The binder covers a patch of bacterial ADP-ribose pyrophosphatase where an exposed strand runs beside short helices and loops, mixing hydrophobic side chains with polar and charged ones. In the starting design, a 63-residue minibinder, the third strand pairs with that target strand and the helix lies alongside. The structures and binding outcomes described here are all computed, and none has been measured.

Target sequence: MRVETIAVHEEYHFRNVFKILRARFRHERFDGSMSDEIERIVFERGNAVGVLLYDAENKNVLLIKQFRYPAFLRDQSGWLIEIVAGVIDKGRDGLAVAHSELVEEIGYEVSELTPLCACYLSPGGTTEQVQLYLGYLRQAKQVSAGGGLACEHEDIQLLALPFDEALAMIRRGEICDAKTIIALQQLALMTHT

Starting design: GFKLKSITREILDPDDPLRQSVTLVFVSPDGRVLTVEMIVHDPDSPKAVKWRNFLIDFFEGRN

Computed backbone of the complex, before any changes:
């Protein structure tokens, strides 16, 4: 299936990390013909990792509550329940970033992270793909003496709850972050199959 | 490292008073504060107590 990129223009940038692009392109249709020229706005913000922290013995998860200004603009709340997540710096491996993010956010290293899946979160508007992992709390070891819990100016609250309650919170709309829903549901598939 | 300084409870749903938030507050020697909120149904149940005790050990570095 063919794609012809005609032009890509940077309409705006912030700190050379976040970019708003305007792309013009054509693509092959399913009947083999080429589309007319299409124009789209693209938010380029890089890729991310997410780690669901789980205690299999007690069937409990550890999540974070984090403020998201775009969500606030939509519903005037902005506080979301999420898995631990971080941006993948240029050239870094997603798994390595997942390990680093756990140390930075909670001060713990988990010996082994199990891949769950990779997904686009909003491909109609952004290039962002998230790599999701499962980490077991009983394999965690504290590696930061007196540090590594909550970011410097991040107001992050840790949230511990039963896995079944987390699933119920998805159904009630209390957990509504896409990467978090996907990770929790992937864990449910693993424990039911 | 962090040491537990308080445990508090809050009823989240007046129509289901066993659904509660149990907040654990830890303080480090240099004064940093870590807050962990547990969402539980029946905080006095054996399962909830076991999970709370695991979290206390975990964040005090005894895992």
């Amino acid at each position: 299936m063919r794609v012809e990129t005609i032009a890509v223009h940077e309409e705006y940038h912030f700190r050379n990390v976040f970019k708003i692009l305007r792309a013009r392109f054509r693509h092959e249709r399913f009947d083999g013909s080429m589309s007319d020229e299409i124009e789209r706005i693209v938010f380029e913000r890089g890729n991310a990792v997410g780690v669901l922290l789980y205690d299999a013995e007690n069937k409990n998860v550890l999540l974070i509550k984090q403020f998201r200004y775009p969500a606030f603009l939509r519903d005037q709340s902005g506080w979301l329940i999420e898995i631990v997540a971080g941006v993948i710096d240029k050239g870094r491996d997603g798994l390595a970033v997942a390990h680093s993010e756990l140390v930075e956010e909670i001060g713990y290293e988990v010996s082994e992270l199990t891949p769950l899946c990779a997904c686009y979160l909003s491909p109609g508007g952004t290039t962002e793909q998230v790599q999701l992992y499962l980490g077991y709390l009983r394999q965690a070891k504290q590696v930061s003496a007196g540090g590594g819990l909550a970011c410097e100016h991040e107001d992050i609250q840790l949230l511990a709850l039963p896995f079944d309650e987390a699933l119920a919170m998805i159904r009630r709309g209390e957990i509504c972050d896409a990467k978090t829903i996907i990770a929790l549901q992937q864990l449910a598939l693993m424990t039911h199959t | 490292g962090f040491k537990l300084k308080s445990i508090t409870r809050e009823i989240l749903d007046p129509d289901d008073p066993l659904r509660q938030s149990v907040t654990l507050v830890f303080v480090s020697p240099d004064g940093r504060v870590l807050t962990v909120e547990m969402i539980v149904h029946d905080p006095d149940s054996p399962k909830a107590v076991k999970w709370r005790n695991f979290l206390i050990d975990f964040f005090e570095g005894r895992n």

Each variant is built on, and compared with, the working design, the best one so far.

## Variant 1: F59M

Phe59, in the binder's helix, packs against target Leu158. What happens when F59M swaps its ring for a flexible chain?

Prediction: Affinity is expected to stay about the same. Met59 also reaches Leu158, suggesting that this contact needs a hydrophobic group but not necessarily a ring. The working design keeps Phe59.

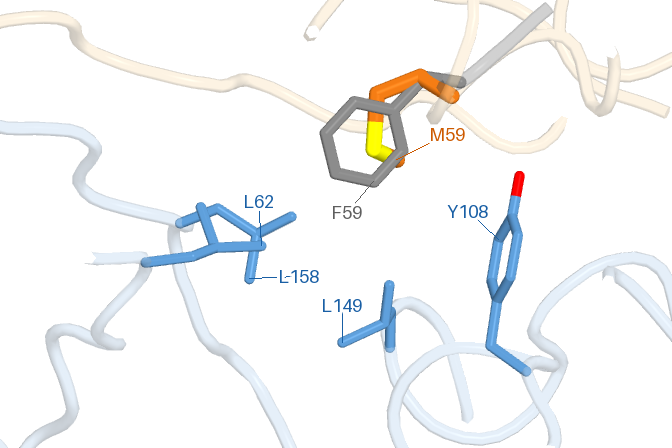
F59M near target Leu62, Tyr108, Leu149 and Leu158, with the old side chain gray, the new one orange and target residues blue. Throughout, dashed lines are the polar contacts of just the one model drawn; the text counts only contacts that most of the models share.

## Variant 2: D30S/V36S/E37K/F58Y

The binder's loop residue Asp30 has no lasting target contact. In its third strand, Val36 touches target Leu158, while Glu37 pairs with the backbone of Leu158 and Ala160 and rests on Leu159. Its helix residue Phe58 lies against target Tyr108, Leu137 and Ala140. How does replacing all four play out?

Prediction: Predicted affinity decreases sharply, and the variant cannot be placed reliably on the target. Polar hydroxyls at two hydrophobic contacts could be responsible, as could the charge reversal at 37. The variant is dropped.

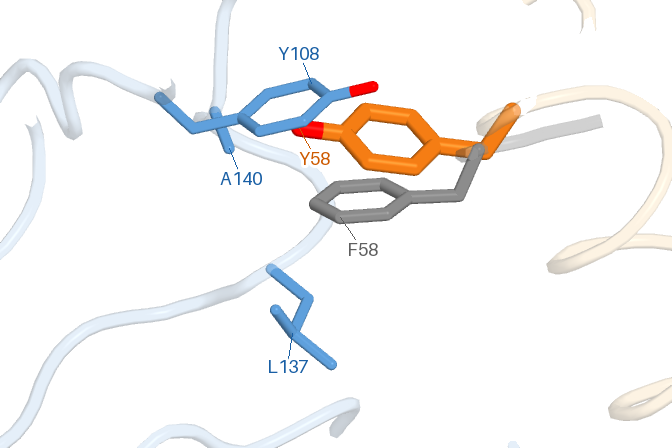
F58Y, laid onto the earlier design's pose, with target Tyr108, Leu137 and Ala140.

## Variant 3: E37Y/M38F

Binder Glu37 lies along target Leu158 to Ala160, and its neighbor Met38 only grazes Ala160. What do two aromatic rings do here?

Prediction: The pair is expected to reduce affinity and is set aside. No dependable pose emerges, so crowding of the paired strands and loss of the acidic group both remain guesses.

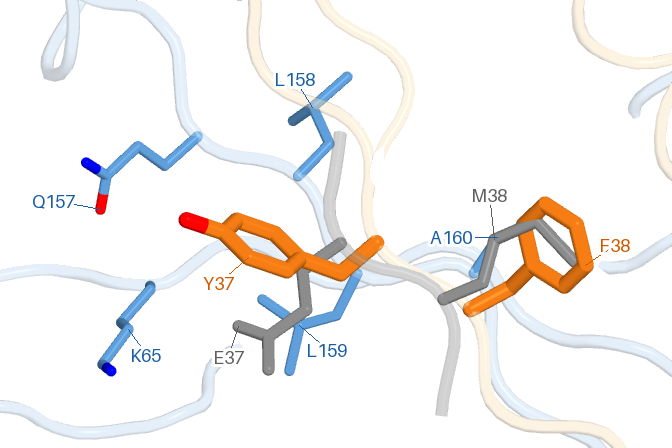
E37Y/M38F beside target Lys65 and the stretch from Gln157 to Ala160.

## Variant 4: R19Y/T35I

Arg19, on the binder's second strand, forms salt bridges with target Glu165 and Glu174 but sits near the like-charged Arg172. Binder Thr35, on the third strand, brushes target Gln157 and Leu158. How does the design respond to a tyrosine and an isoleucine?

Prediction: Predicted affinity increases, and this becomes the working design. Tyr19 hydrogen-bonds to Glu165 and packs against it, while Ile35 rests on Gln157 and makes backbone hydrogen bonds with target Ile156 and Leu158. Relief of charge repulsion and fuller strand pairing may both contribute, but the two substitutions are not tested separately.

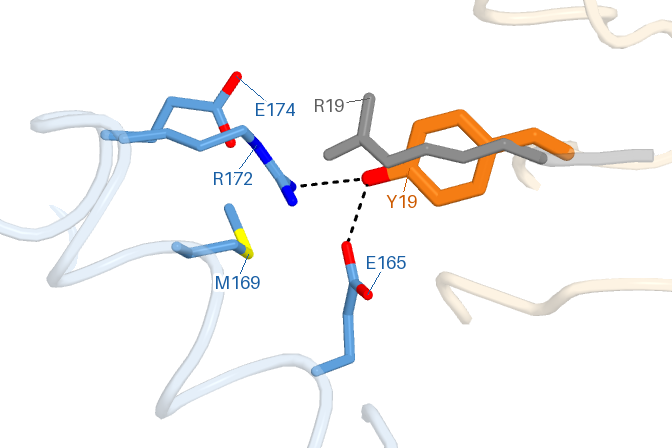
R19Y among target Glu165, Met169, Arg172 and Glu174.

## Variant 5: L34W/I35Y/I39K/G61E

In the binder's third strand, Leu34 contacts target Ile156 and Leu158, Ile35 contacts Gln157, and Ile39 lies on Leu159 and Leu161 while bonding to the backbone of Ala160. Binder Gly61, in the tail, skims target Tyr108 and Gln142. What comes of larger side chains at all four?

Prediction: These substitutions are expected to reduce affinity greatly and are not kept. Trp34 additionally reaches target Ile106 and Tyr35 reaches Asp155, but Lys39 loses the backbone bond to Ala160 and Glu61 finds no stable partner. A charge against leucines and a frayed strand pairing plausibly outweigh the added contacts.

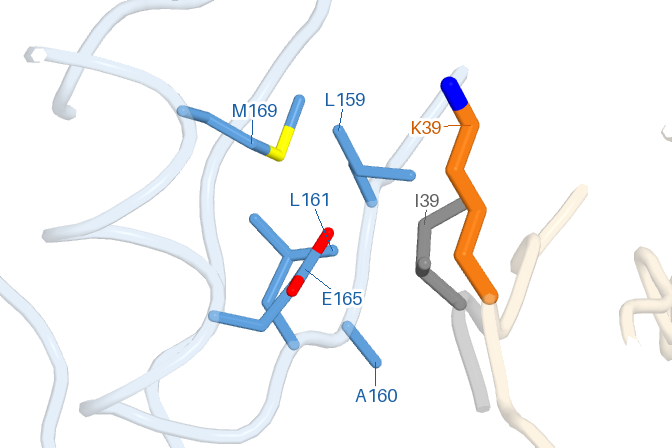
I39K near target Leu159, Ala160, Leu161, Glu165 and Met169.

## Variant 6: W51F

Trp51, in the binder's helix, covers target Asp55, Asn60 and Ala160. Does a smaller ring change anything?

Prediction: Predicted affinity is essentially unchanged. Phe51 keeps Asn60 and Ala160 and trades Asp55 for target Leu161, which binder Ile39 stops touching. Either ring appears able to serve, and Trp51 stays.

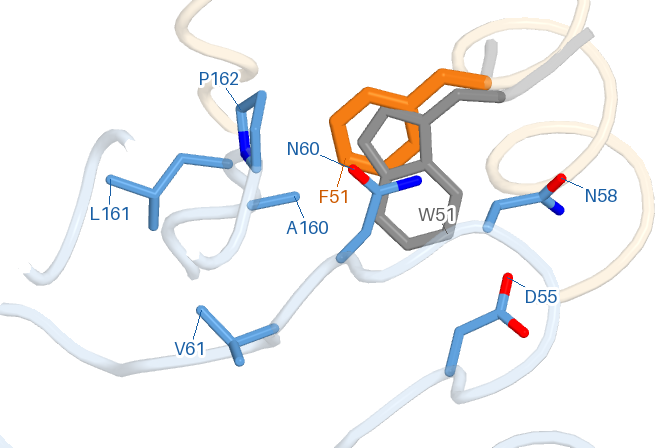
W51F with target Asp55, Asn60, Ala160 and Leu161.

## Variant 7: I35V/F54M

Binder Ile35 packs on target Gln157 and pairs with Ile156 and Leu158, while Phe54, in the binder's helix, leans on target Leu137 and Arg138. What follows from two substitutions that remain hydrophobic?

Prediction: Predicted affinity decreases, so neither is retained. Val35 loses the backbone bond to Ile156, and Met54 leaves Leu137 and Arg138 for target Asp55. Either change could matter, suggesting that shape counts as well as hydrophobicity.

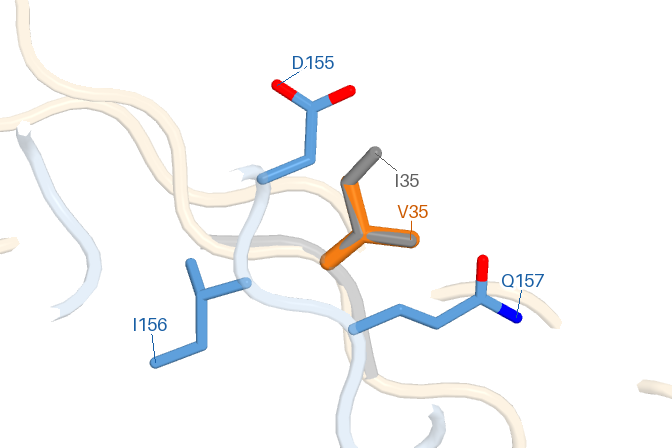
I35V beside target Asp155, Ile156 and Gln157.

## Variant 8: G1H

Gly1, at the binder's amino terminus, is only just in touch with target Ala145. What is the effect of giving it a side chain?

Prediction: No real change in affinity is expected. His1 hydrogen-bonds to target Gln142, but such a bond at a mobile chain end probably offers little over one to water. Gly1 remains.

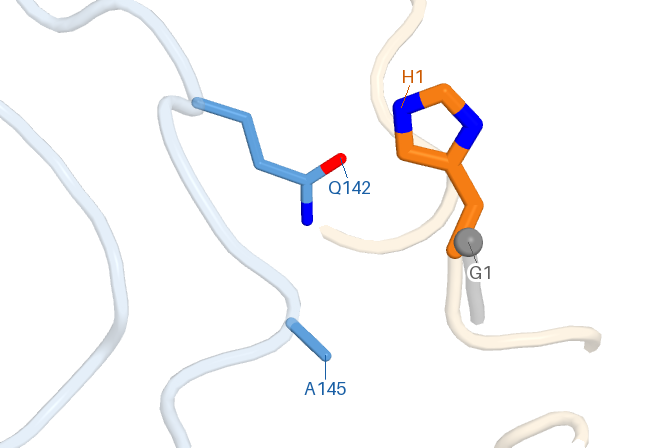
G1H near target Gln142 and Ala145.

## Variant 9: F2L/I35F

Phe2, near the binder's amino terminus, lies on target Gly146, and binder Ile35 sits against target Gln157 in the paired strands. How does the design fare with a ring removed at 2 and added at 35?

Prediction: The exchange is expected to reduce affinity and is discarded. Leu2 shifts to target Ala145, while Phe35 keeps Gln157 but, like valine, loses the backbone bond to Ile156. Isoleucine may fit this position better, although F2L could also account for the result.

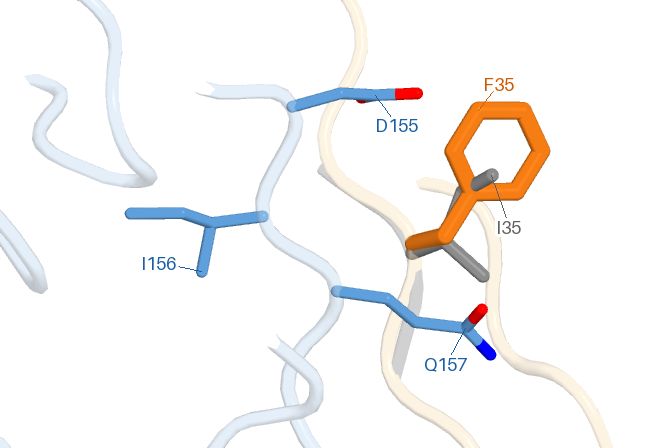
I35F alongside target Asp155, Ile156 and Gln157.

## Variant 10: W51H/F54L

On the binder's helix, Trp51 contacts target Asp55, Asn60 and Ala160, and Phe54 contacts target Leu137 and Arg138. What happens when both become smaller?

Prediction: Predicted affinity decreases steeply, with no trustworthy pose, and the working design stands. Since phenylalanine is tolerated at 51, the likelier causes are histidine's polarity, the lost ring at 54, or both.

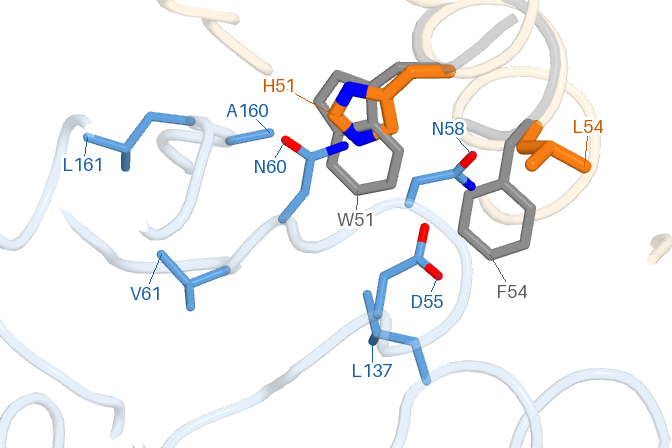
W51H/F54L with target Asp55, Asn60, Leu137 and Ala160.

## Variant 11: I39L/L55F

Binder Ile39 rests on target Leu159 and Leu161 and bonds to the backbone of Ala160, which Leu55 of the binder's helix also touches. What results from an isomer at 39 and a ring at 55?

Prediction: Affinity is expected to decrease, and the variant is left behind. Leu39 preserves the old contacts. Phe55 reaches target Leu62, but binder Phe59 loses that residue and binder Trp51 shifts from target Asp55 to Leu161. The ring may be displacing its neighbors.

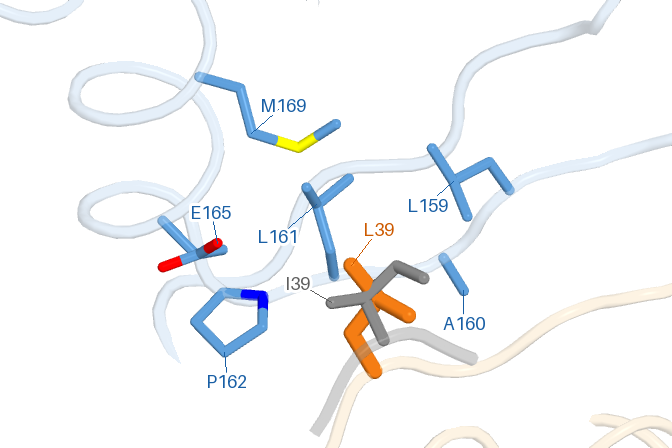
I39L near target Leu159, Ala160, Leu161 and Pro162.

## Variant 12: E37D/L55F

In the working design, binder Glu37 forms a salt bridge with target Lys65 and packs on Leu159, while binder Leu55 touches target Ala160. What if the ring at 55 comes with a shorter acid?

Prediction: Predicted affinity decreases here too, and both substitutions are dropped. Asp37 keeps the salt bridge and backbone pairing but no longer packs on Leu159. Phe55 adds target Leu62 and Leu137, and binder Phe59 again loses Leu62. The repetition points toward crowding at 55, though L55F is never tried alone.

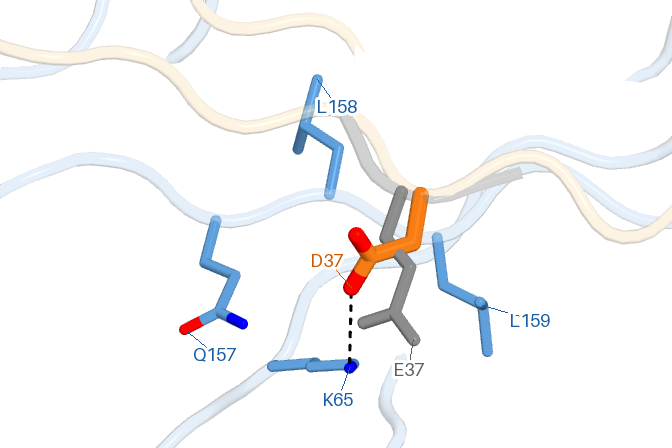
E37D with target Lys65, Gln157, Leu158 and Leu159.

## Variant 13: L55K/N63D

Binder Leu55 sits against target Ala160, and Asn63, the binder's last residue, lightly touches target Leu137 and Ala140. How are charges received at these positions?

Prediction: They are expected to reduce affinity severely and are not adopted. The binder has no convincing placement, perhaps because lysine puts a charge into the hydrophobic face of its helix. Asp63 may share the blame.

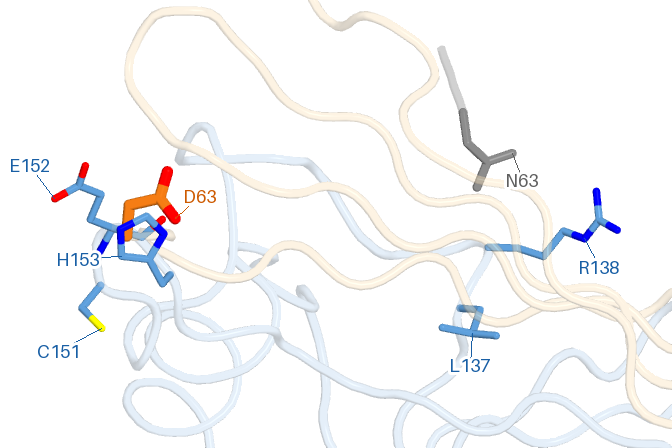
N63D, laid onto the earlier design's pose, near target Leu137, Arg138 and Glu152.

## Variant 14: M38I

Met38, in the binder's third strand, makes only glancing contact with target Ala160. What does isoleucine do in its place?

Prediction: M38I is expected to enhance affinity and joins the working design. Ile38 touches Ala160 just as lightly, so the contacts do not explain the gain. Its branched side chain favors strands and may steady the binder's own fold.

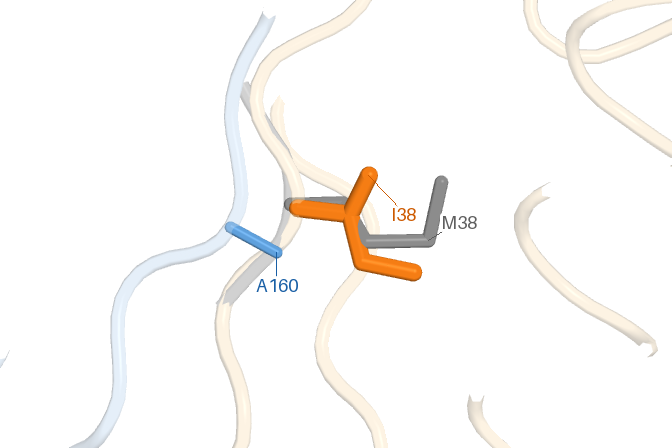
M38I next to target Ala160.

## Variant 15: L34R/V40D/H41R/N63H

Binder Leu34 packs against target Leu158, while Val40 and His41, further along the same strand, have no persistent target contact. Binder Asn63 skims target Tyr108, Ala140 and Lys141. What is the effect of three charged residues and a terminal histidine?

Prediction: Predicted affinity increases, and all four enter the working design. Arg34 packs on target Ile106 as well as Leu158, probably through its long hydrocarbon stem. His63 rests on target Arg138 and hydrogen-bonds to the backbone of Leu137 and Arg138. Asp40 merely grazes target Pro162, and Arg41 stays free. In the binder's helix, Trp51 gains target Leu137 and Phe58 gains Ile106. The helix may be better seated, but no single substitution can be credited.

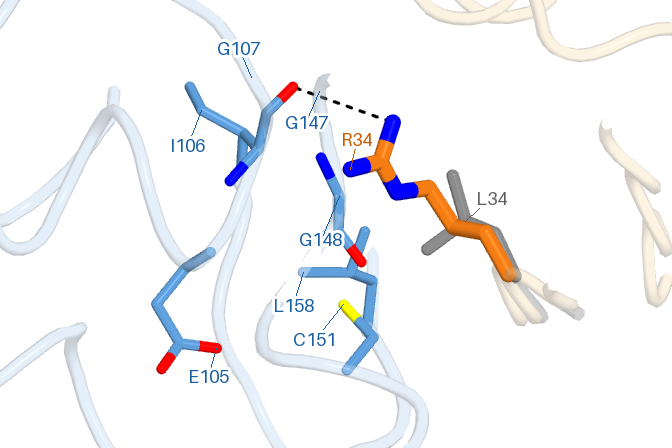
L34R among target Glu105, Ile106, Gly107 and Leu158.

## Variant 16: L55N/H63A

Binder Leu55 now hardly touches target Ala160, while binder His63 engages target Leu137 and Arg138. What happens with an amide at 55 and a methyl group at 63?

Prediction: Predicted affinity decreases drastically, no reliable pose remains, and the variant is set aside. As with lysine, a polar residue at 55 may disturb hydrophobic packing within the binder. Losing the histidine's contacts could also contribute.

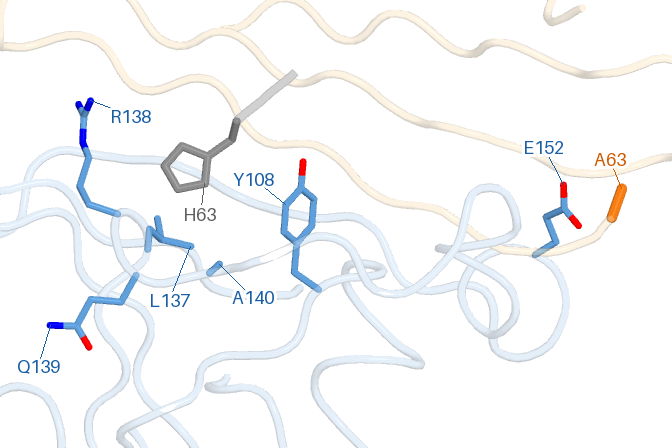
H63A, laid onto the earlier design's pose, with target Tyr108, Leu137, Arg138 and Ala140.

## What this target wants from a binder

The best design overall is variant 15, which carries R19Y/L34R/T35I/M38I/V40D/H41R/N63H. Its predicted affinity is far higher than that of the starting design, and its interface is modelled with confidence.

Final design: GFKLKSITREILDPDDPLYQSVTLVFVSPDGRVRIVEIIDRDPDSPKAVKWRNFLIDFFEGRH

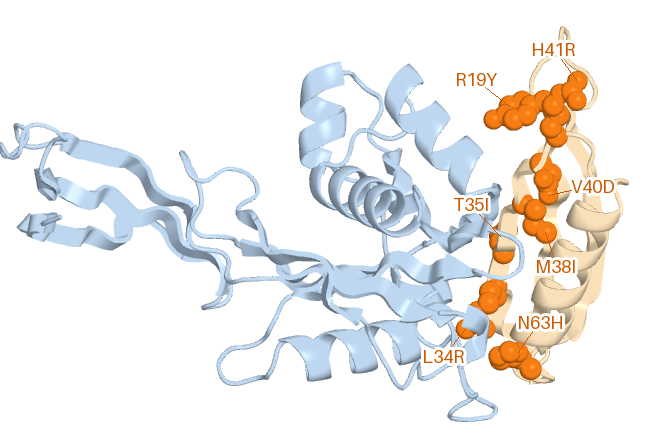
The final complex, with the target pale blue, the binder pale orange and side chains that differ from the start as orange spheres.

The predictions favor a binder strand that pairs with the backbone of target Leu158 and Ala160. Along it, they favor branched hydrophobic residues at binder positions 35, 36, 38 and 39, and a glutamate at 37 that reaches both target Lys65 and Leu159. Only for Ile38 is the predicted benefit shown in isolation.

They also favor a hydrophobic helix face over target Leu62, Ile106, Tyr108, Leu137 and Leu158. On the binder, that means tryptophan or phenylalanine at 51, phenylalanine at 54 and 58, leucine at 55, and phenylalanine or methionine at 59. Around the rim, the favored combination places Tyr19 against target Glu165, Arg34 against Ile106, and His63 against the backbone of Leu137 and Arg138.

What the predictions disfavor comes from combined substitutions and is less certain: polar or bulkier residues at binder position 55, loss of the ring at 54, aromatic residues at 35, 37 or 38, and lysine at 37 or 39. Extra contacts alone are a poor guide, since several variants gain them without any gain in predicted affinity.